Editing a minibinder against molybdenum cofactor guanylyltransferase

The target was molybdenum cofactor guanylyltransferase from Sphingomonadales.

Target sequence: MKILGVVLAGGRSSRFGSDKAEASWHGGSLLDNAVTFLAPQVDEVRVAGREDAPVASLADWPAPGFGPLGGIAAALREACSRRFDAVLSIPVDAPMLPDDLSSTLQPGPSFLSELPVAGCWPVETLAPLEELMLSDRSKSVRAFAEACGARTVSLDRPIFNINTVDDLQRAHAFERETH

Starting binder sequence: MDEVFERFARVLIRVLLKGDLDERGARELRQNFRKEVAIARRQGIDTSEIERAYDAAEARFLRRRARQ

This is the structural model for those sequences.
Amino acid sequence: MKILGVVLAGGRSSRFGSDKAEASWHGGSLLDNAVTFLAPQVDEVRVAGREDAPVASLADWPAPGFGPLGGIAAALREACSRRFDAVLSIPVDAPMLPDDLSSTLQPGPSFLSELPVAGCWPVETLAPLEELMLSDRSKSVRAFAEACGARTVSLDRPIFNINTVDDLQRAHAFERETH
Amino acid sequence: MDEVFERFARVLIRVLLKGDLDERGARELRQNFRKEVAIARRQGIDTSEIERAYDAAEARFLRRRARQ
Repeated sequence: MKILGVVLAGGRSSRFGSDKAEASWHGGSLLDNAVTFLAPQVDEVRVAGREDAPVASLADWPAPGFGPLGGIAAALREACSRRFDAVLSIPVDAPMLPDDLSSTLQPGPSFLSELPVAGCWPVETLAPLEELMLSDRSKSVRAFAEACGARTVSLDRPIFNINTVDDLQRAHAFERETH
Repeated sequence: MDEVFERFARVLIRVLLKGDLDERGARELRQNFRKEVAIARRQGIDTSEIERAYDAAEARFLRRRARQ
């Protein structure tokens, strides 16, 4: 199975006060961390929603305004065009995901119940995603997962998301405590 | 004709006709359409029919927004 990884890095959090993707994390940025984390688990990596990235970037498909689904759709389109079998998506703001995520989510369609934007999406799911985007229904990742019959996977532990500078400080403190 | 190009281009046209985009969204959609056309042209695909369809849909979109 040939997998295209995508880091969902679009938008800026107003609560964070700056560009979250460039926030420091272990001597690099959250974006650098996400790319480095994903690279050994997939065949190629892209970043969605940013142009200044350490790997090739993708503009949201079909246009801005679809939230994380725009990035997932861009990656699925790229995967289809370049003959990948599936997309593995992660957000930039969850730097402590497990390093076996790809094997845990395969086969897709599948997603983490604690973090729905973290999922494995076969290229066949592009069709139901497009239909959802063209509908009047809610355009959430959970709605997309339901539309393609995705398997729900639980890590049985909380996932730490970075939404504020305080969250970043708490994530650093948590890691020191678990050594 | 490349079925992948036609599919992706038709999705862009359908999004435009749905009419939910603002002006920025419509500009980005046009940019994505231009990229698809450029790729298809490098592969030798005749894109003229789909380009005409996109232009017609865009004209309809702009007329609707001018009335609002």

No experiment stood behind the structures or binding outcomes described here; all were computed predictions.

The first step made the edit N32Y in helix 2 of the starting binder. N32 had donated a hydrogen bond to the backbone of target P62. Predicted affinity after N32Y stood below that of the template, meaning the best design so far, and the edit was dropped. The variant could not be placed on the target with confidence. Asparagine has a short side chain whose amide can meet a nearby backbone carbonyl, and a tyrosine ring probably gave up that bond while demanding more room.

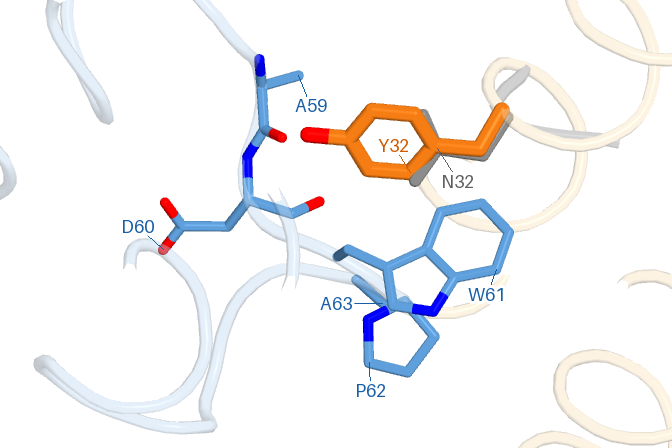
N32Y is overlaid on the template's pose beside target residues A59 to A63, with the old side chain in gray, the new one in orange and the target's residues in blue. Each close-up shows one of several predicted models, with close polar atoms joined by dashes; a bond that most other predictions lack is treated as absent in the text.

The next step, G25V, added a side chain in helix 2 where glycine had only grazed target A63. The binder bearing G25V was predicted to stick to the target about as well as the template, so glycine stayed. The valine rested against target P64. Elsewhere, target W61 gained a contact with binder V11 and lost its packing with binder E36. There seemed to be room for a small nonpolar group here, but no net reward for supplying one.

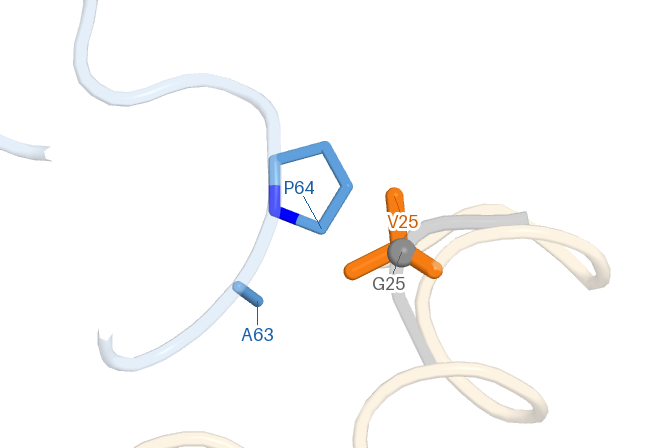
G25V is shown with target A63 and P64.

E36K reversed a charge farther along helix 2. Binder E36 had lain against target W61 and formed a salt bridge with target R77. In the modelled complex, E36K was an affinity-reducing change, and it was discarded. No reliable bound arrangement emerged. The likely cause was electrostatic, since lysine removed the partner of R77 and brought a second positive charge toward it.

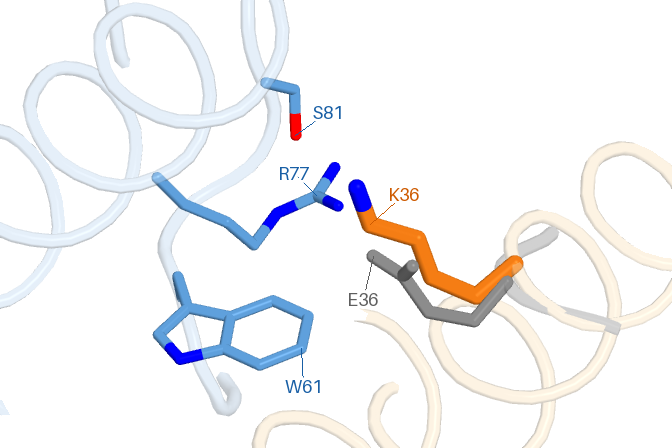
E36K is overlaid on the template's pose near target W61, R77 and S81.

E36A then cut the same glutamate back to a methyl group, removing the atoms that had reached toward target W61 and R77. By prediction, the E36A variant probably bound less strongly, and the template was unchanged. Its position on the target was also uncertain. Because alanine carries no charge, repulsion alone could not explain both results at this position. Together they suggested that the acidic group itself was useful.

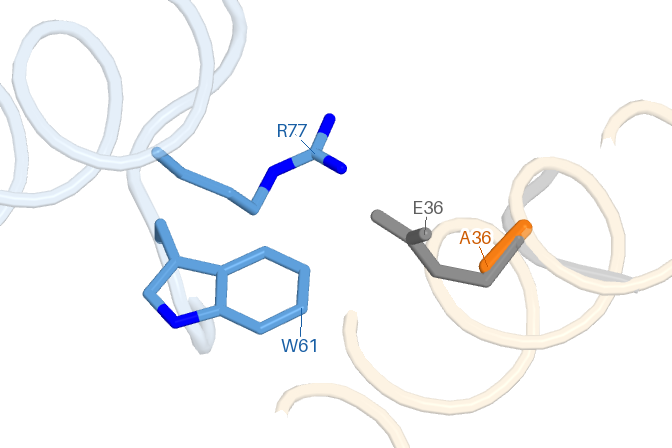
E36A is overlaid on the template's pose near target W61 and R77.

In helix 1, L12M exchanged a branched hydrophobic side chain for a longer, more flexible one. Binder L12 had nestled against target W61 and P62. L12M could be thought of as a roughly neutral edit for predicted binding, and leucine was retained. Methionine kept the contact with W61 but not with P62, while W61 picked up binder V11 and parted from binder E36. Covering the tryptophan with a nonpolar group may have been the main job of this position, and either residue could do it.

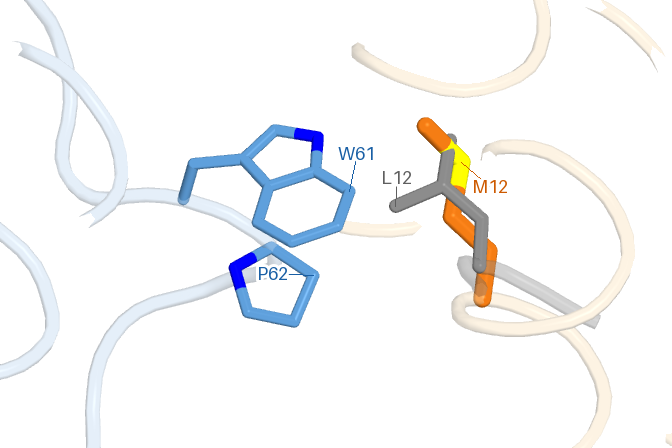
L12M is shown with target W61 and P62.

V11Y put a large aromatic side chain at the neighbouring position of helix 1, where valine had touched target E130. Computed affinity after V11Y fell below that of the template, so the edit was set aside. The prediction gave no trustworthy complex from which to read contacts. The bulk of the ring or the cost of burying its hydroxyl might have been responsible, and this step alone could not separate the two.

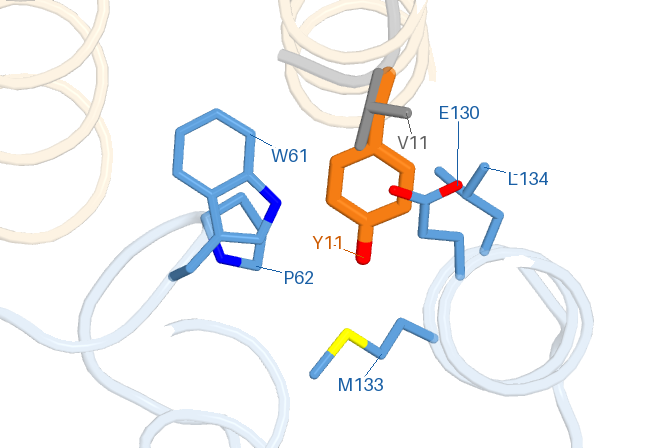
V11Y is overlaid on the template's pose among target W61, P62, E130, M133 and L134.

L29A shortened a helix 2 leucine that had leaned on target P62. The binder bearing L29A was expected to hold the target about as well as the template, and the edit was not adopted. Alanine only brushed target P62 and A63, but binder V11 and N32 now met target W61, and binder L21 reached target A63. These contacts may have made up for the loss, which suggested that a large hydrophobic residue was dispensable at position 29.

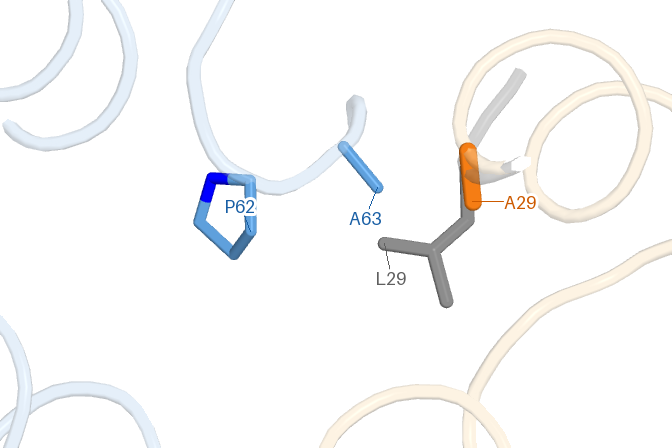
L29A is shown with target P62 and A63.

E36D kept the negative charge at binder position 36 on a side chain shorter by one methylene group. The glutamate had contacted target W61 and paired with target R77. For the modelled complex, E36D was a strongly affinity-enhancing change, and this variant became the template. Aspartate preserved the salt bridge with R77 and no longer lay against W61. Elsewhere, binder K18 ceased to sit close to the like charge of target K139.

Read alongside the lysine and alanine variants, this suggested that the site called for an acid and that its reach mattered. Aspartate has fewer rotatable bonds to immobilize, and it may have let the helix settle more comfortably beside R77. Relief of the lysine repulsion could also have contributed, although the contacts did not fully explain so large a gain.

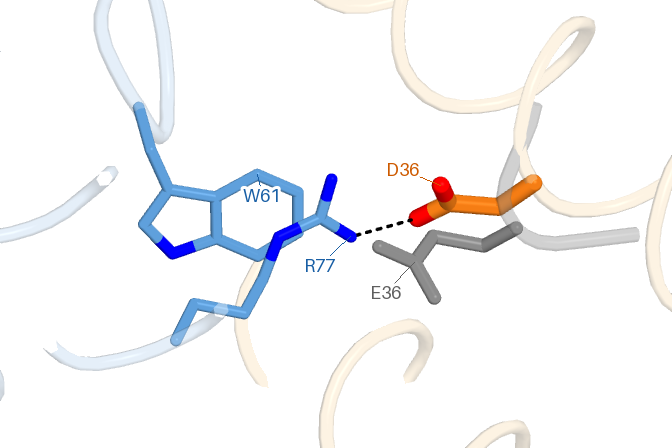
E36D is shown with target W61 and R77.

On the template carrying D36, K18N replaced a long, charged side chain in helix 1 with a short, neutral one. Binder K18 had stretched along target L134 and S135 and formed a salt bridge with target D136. The K18N variant probably bound far less strongly, according to the prediction, and lysine was kept. Asparagine made a hydrogen bond to the backbone of L134 but lost both the packing and the salt bridge. Binder D20 also no longer lay near the like charge of D136. Apparently neither that relief nor the new bond could replace a lysine that used both its hydrocarbon stem and its charged tip.

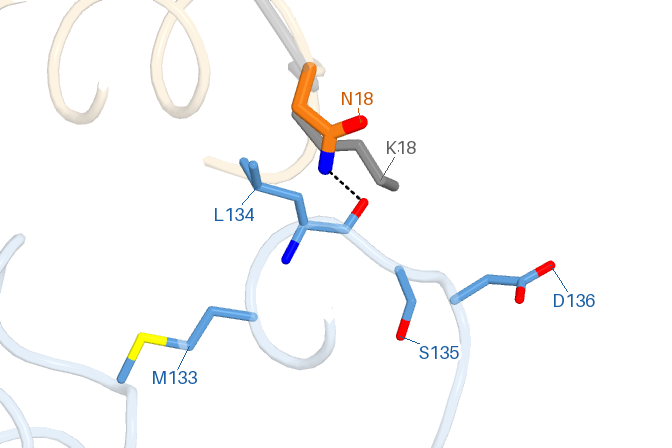
K18N is shown with target M133, L134, S135 and D136.

L29Q introduced a polar amide into helix 2, where leucine in the current template touched target P62 and A63. The edit amounted to an upgrade to predicted binding, and Q29 joined D36 in the template. Glutamine remained against P62, and L21, in a loop of the binder, gained a contact with target F66. No new hydrogen bond to the target accounted for the result. Since alanine had also been tolerated, though on the earlier template, the benefit may have been indirect, perhaps a small adjustment that brought L21 onto the aromatic ring.

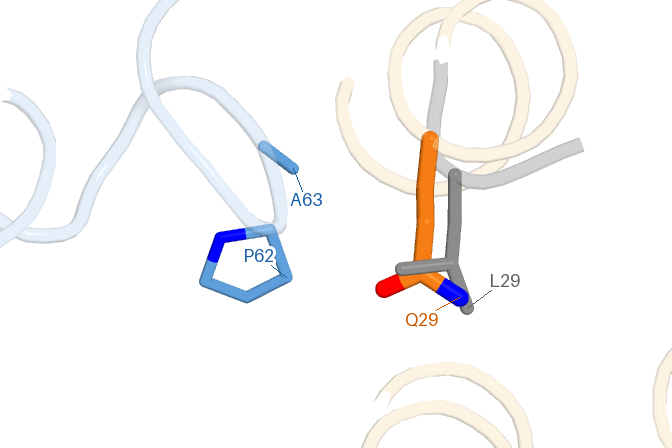
L29Q is shown with target P62 and A63.

R7W placed an indole ring in helix 1, where binder R7 had formed a salt bridge with target E130. Predicted affinity after R7W stood far below that of the template, and the edit was rejected. No dependable binding geometry was found. Tryptophan could not supply the positive charge that matched E130, and its rigid ring may have fitted poorly in a space occupied by a flexible arginine.

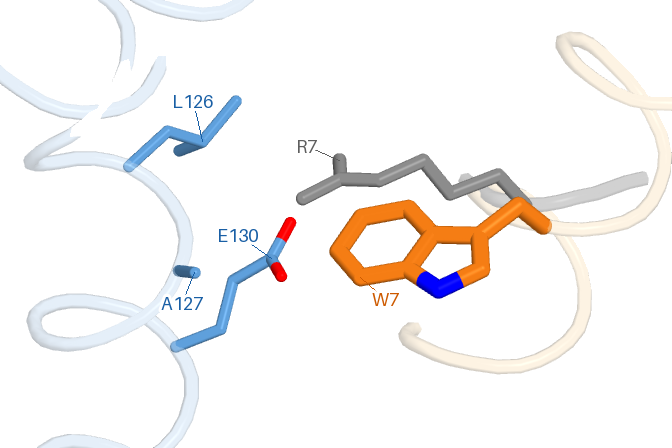
R7W is overlaid on the template's pose near target L126, A127 and E130.

V11F came next, one turn along helix 1, where valine still contacted only target E130. The binder bearing V11F was predicted to stick to the target better than the template, and F11 was carried forward with Q29 and D36. The phenyl ring kept the contact with E130 and extended to target W61, P62, M133 and L134. It appeared to fill a largely nonpolar space between a loop and a helix of the target that valine was too small to span.

This made size alone a less likely explanation for the earlier tyrosine result. Tyrosine differs from phenylalanine only by a hydroxyl, which is costly to bury without a hydrogen bond partner and may also have been crowded here. The two edits were made on different templates, however, so the comparison did not isolate that group.

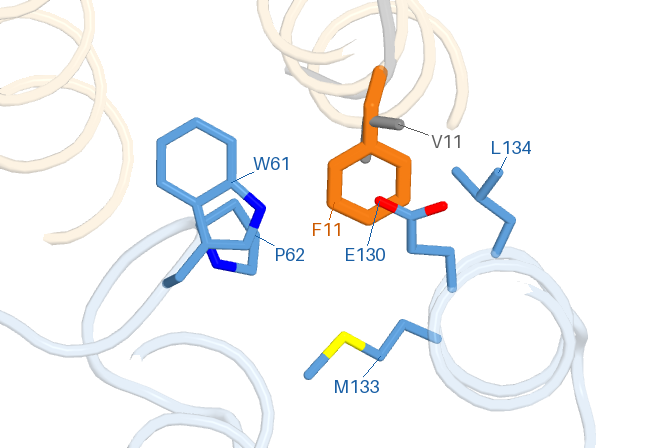
V11F is shown among target W61, P62, E130, M133 and L134.

G25D added a carboxylate in helix 2, where glycine now lay at the edge of contact with target A63 and P64. In the computed complex, G25D was a sharply affinity-reducing change, and glycine remained. The variant had no convincing placement on the target. Valine had been tolerated at this position in the starting binder, so the trouble probably lay more in charge than in size. An aspartate pressed against alanine and proline would lose surrounding water without gaining a positive partner.

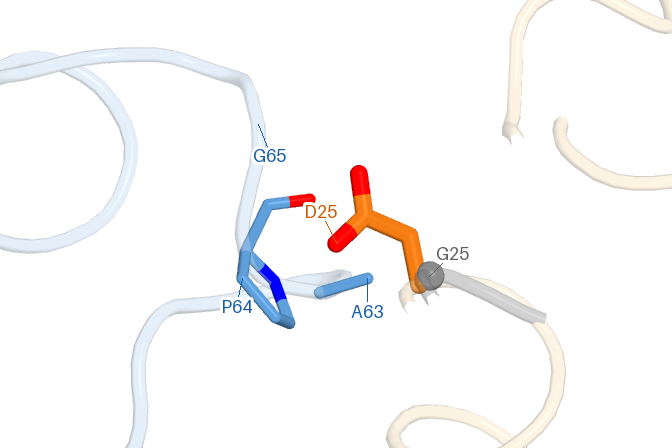
G25D is overlaid on the template's pose beside target A63, P64 and G65.

R7W was then made on the template containing F11, in which binder R7 still paired with target E130. The prediction was that this variant probably bound much less strongly, and arginine was retained. Once again the binder could not be positioned reliably. The extra packing from nearby F11 evidently did not make the exchange of a salt bridge for a bulky ring tolerable.

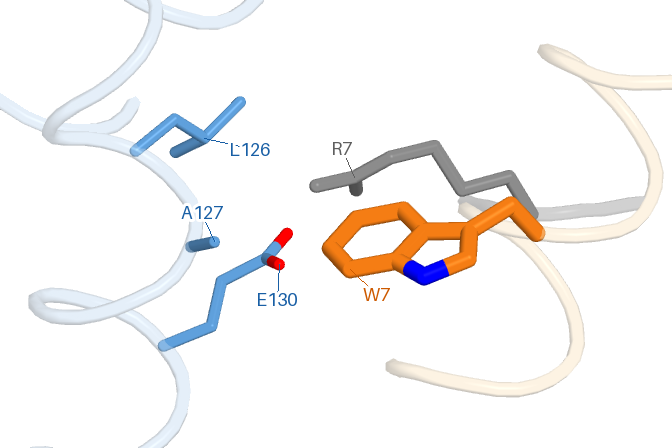
R7W is overlaid on the pose of the F11 template near target L126, A127 and E130.

L12M was also made on this template, where the helix 1 leucine rested on target W61 and P62. It could be regarded as an essentially neutral edit for computed binding, and the template kept L12. As before, methionine held on to W61 and let go of P62. The agreement between two templates supported the inference that this position accepted some variation in shape, at least between these two nonpolar residues.

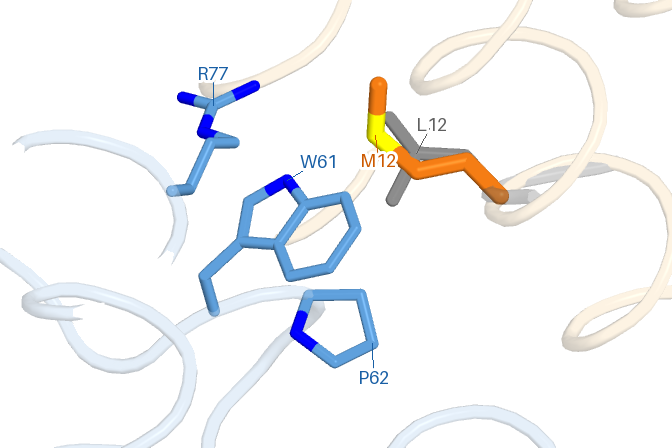
L12M is shown with target W61, P62 and R77.

The best design overall combined V11F, L29Q and E36D. It was predicted to bind far better than the starting binder, and its interface was modelled with confidence.

Final binder sequence: MDEVFERFARFLIRVLLKGDLDERGAREQRQNFRKDVAIARRQGIDTSEIERAYDAAEARFLRRRARQ

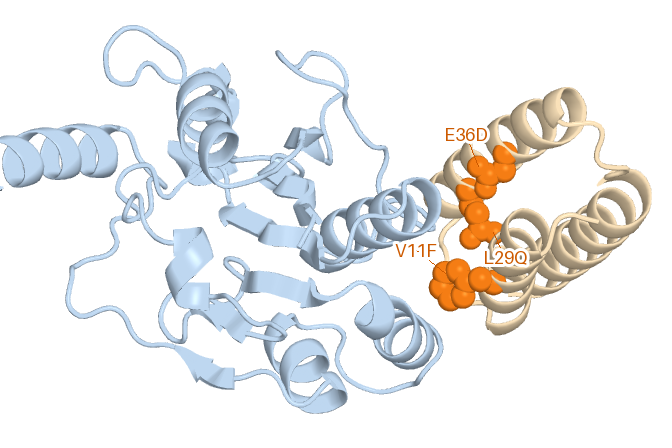
The whole final complex is shown with the target in pale blue, the binder in pale orange and the side chains that differ from the start as orange spheres.

For this target, the predictions favored a nonpolar centre built around target W61 and P62. Binder F8, F11, L12 and V15 supplied it from helix 1, with phenylalanine preferred at position 11 and either leucine or methionine serving at position 12. Beside them, the small amide of binder N32 hydrogen bonded to the backbone of target D60 and P62, while binder L21 met target F66 and binder E28 met target P64. Glutamine was favored at position 29, although it was not among the direct contacts in the final complex.

Around that centre, the predictions favored matched charges: binder R7 with target E130, binder K18 with target D136, and a short acid, binder D36, with target R77. Binder R14 also paired with target E131, but like F8, V15, L21 and E28 it was never edited, so its role rested on the modelled structure alone. The changes to avoid, as judged by predicted binding, were removing the charges at positions 7, 18 and 36, placing tyrosine at position 11 or 32, and bringing an acid against the target's A63 and P64 from position 25.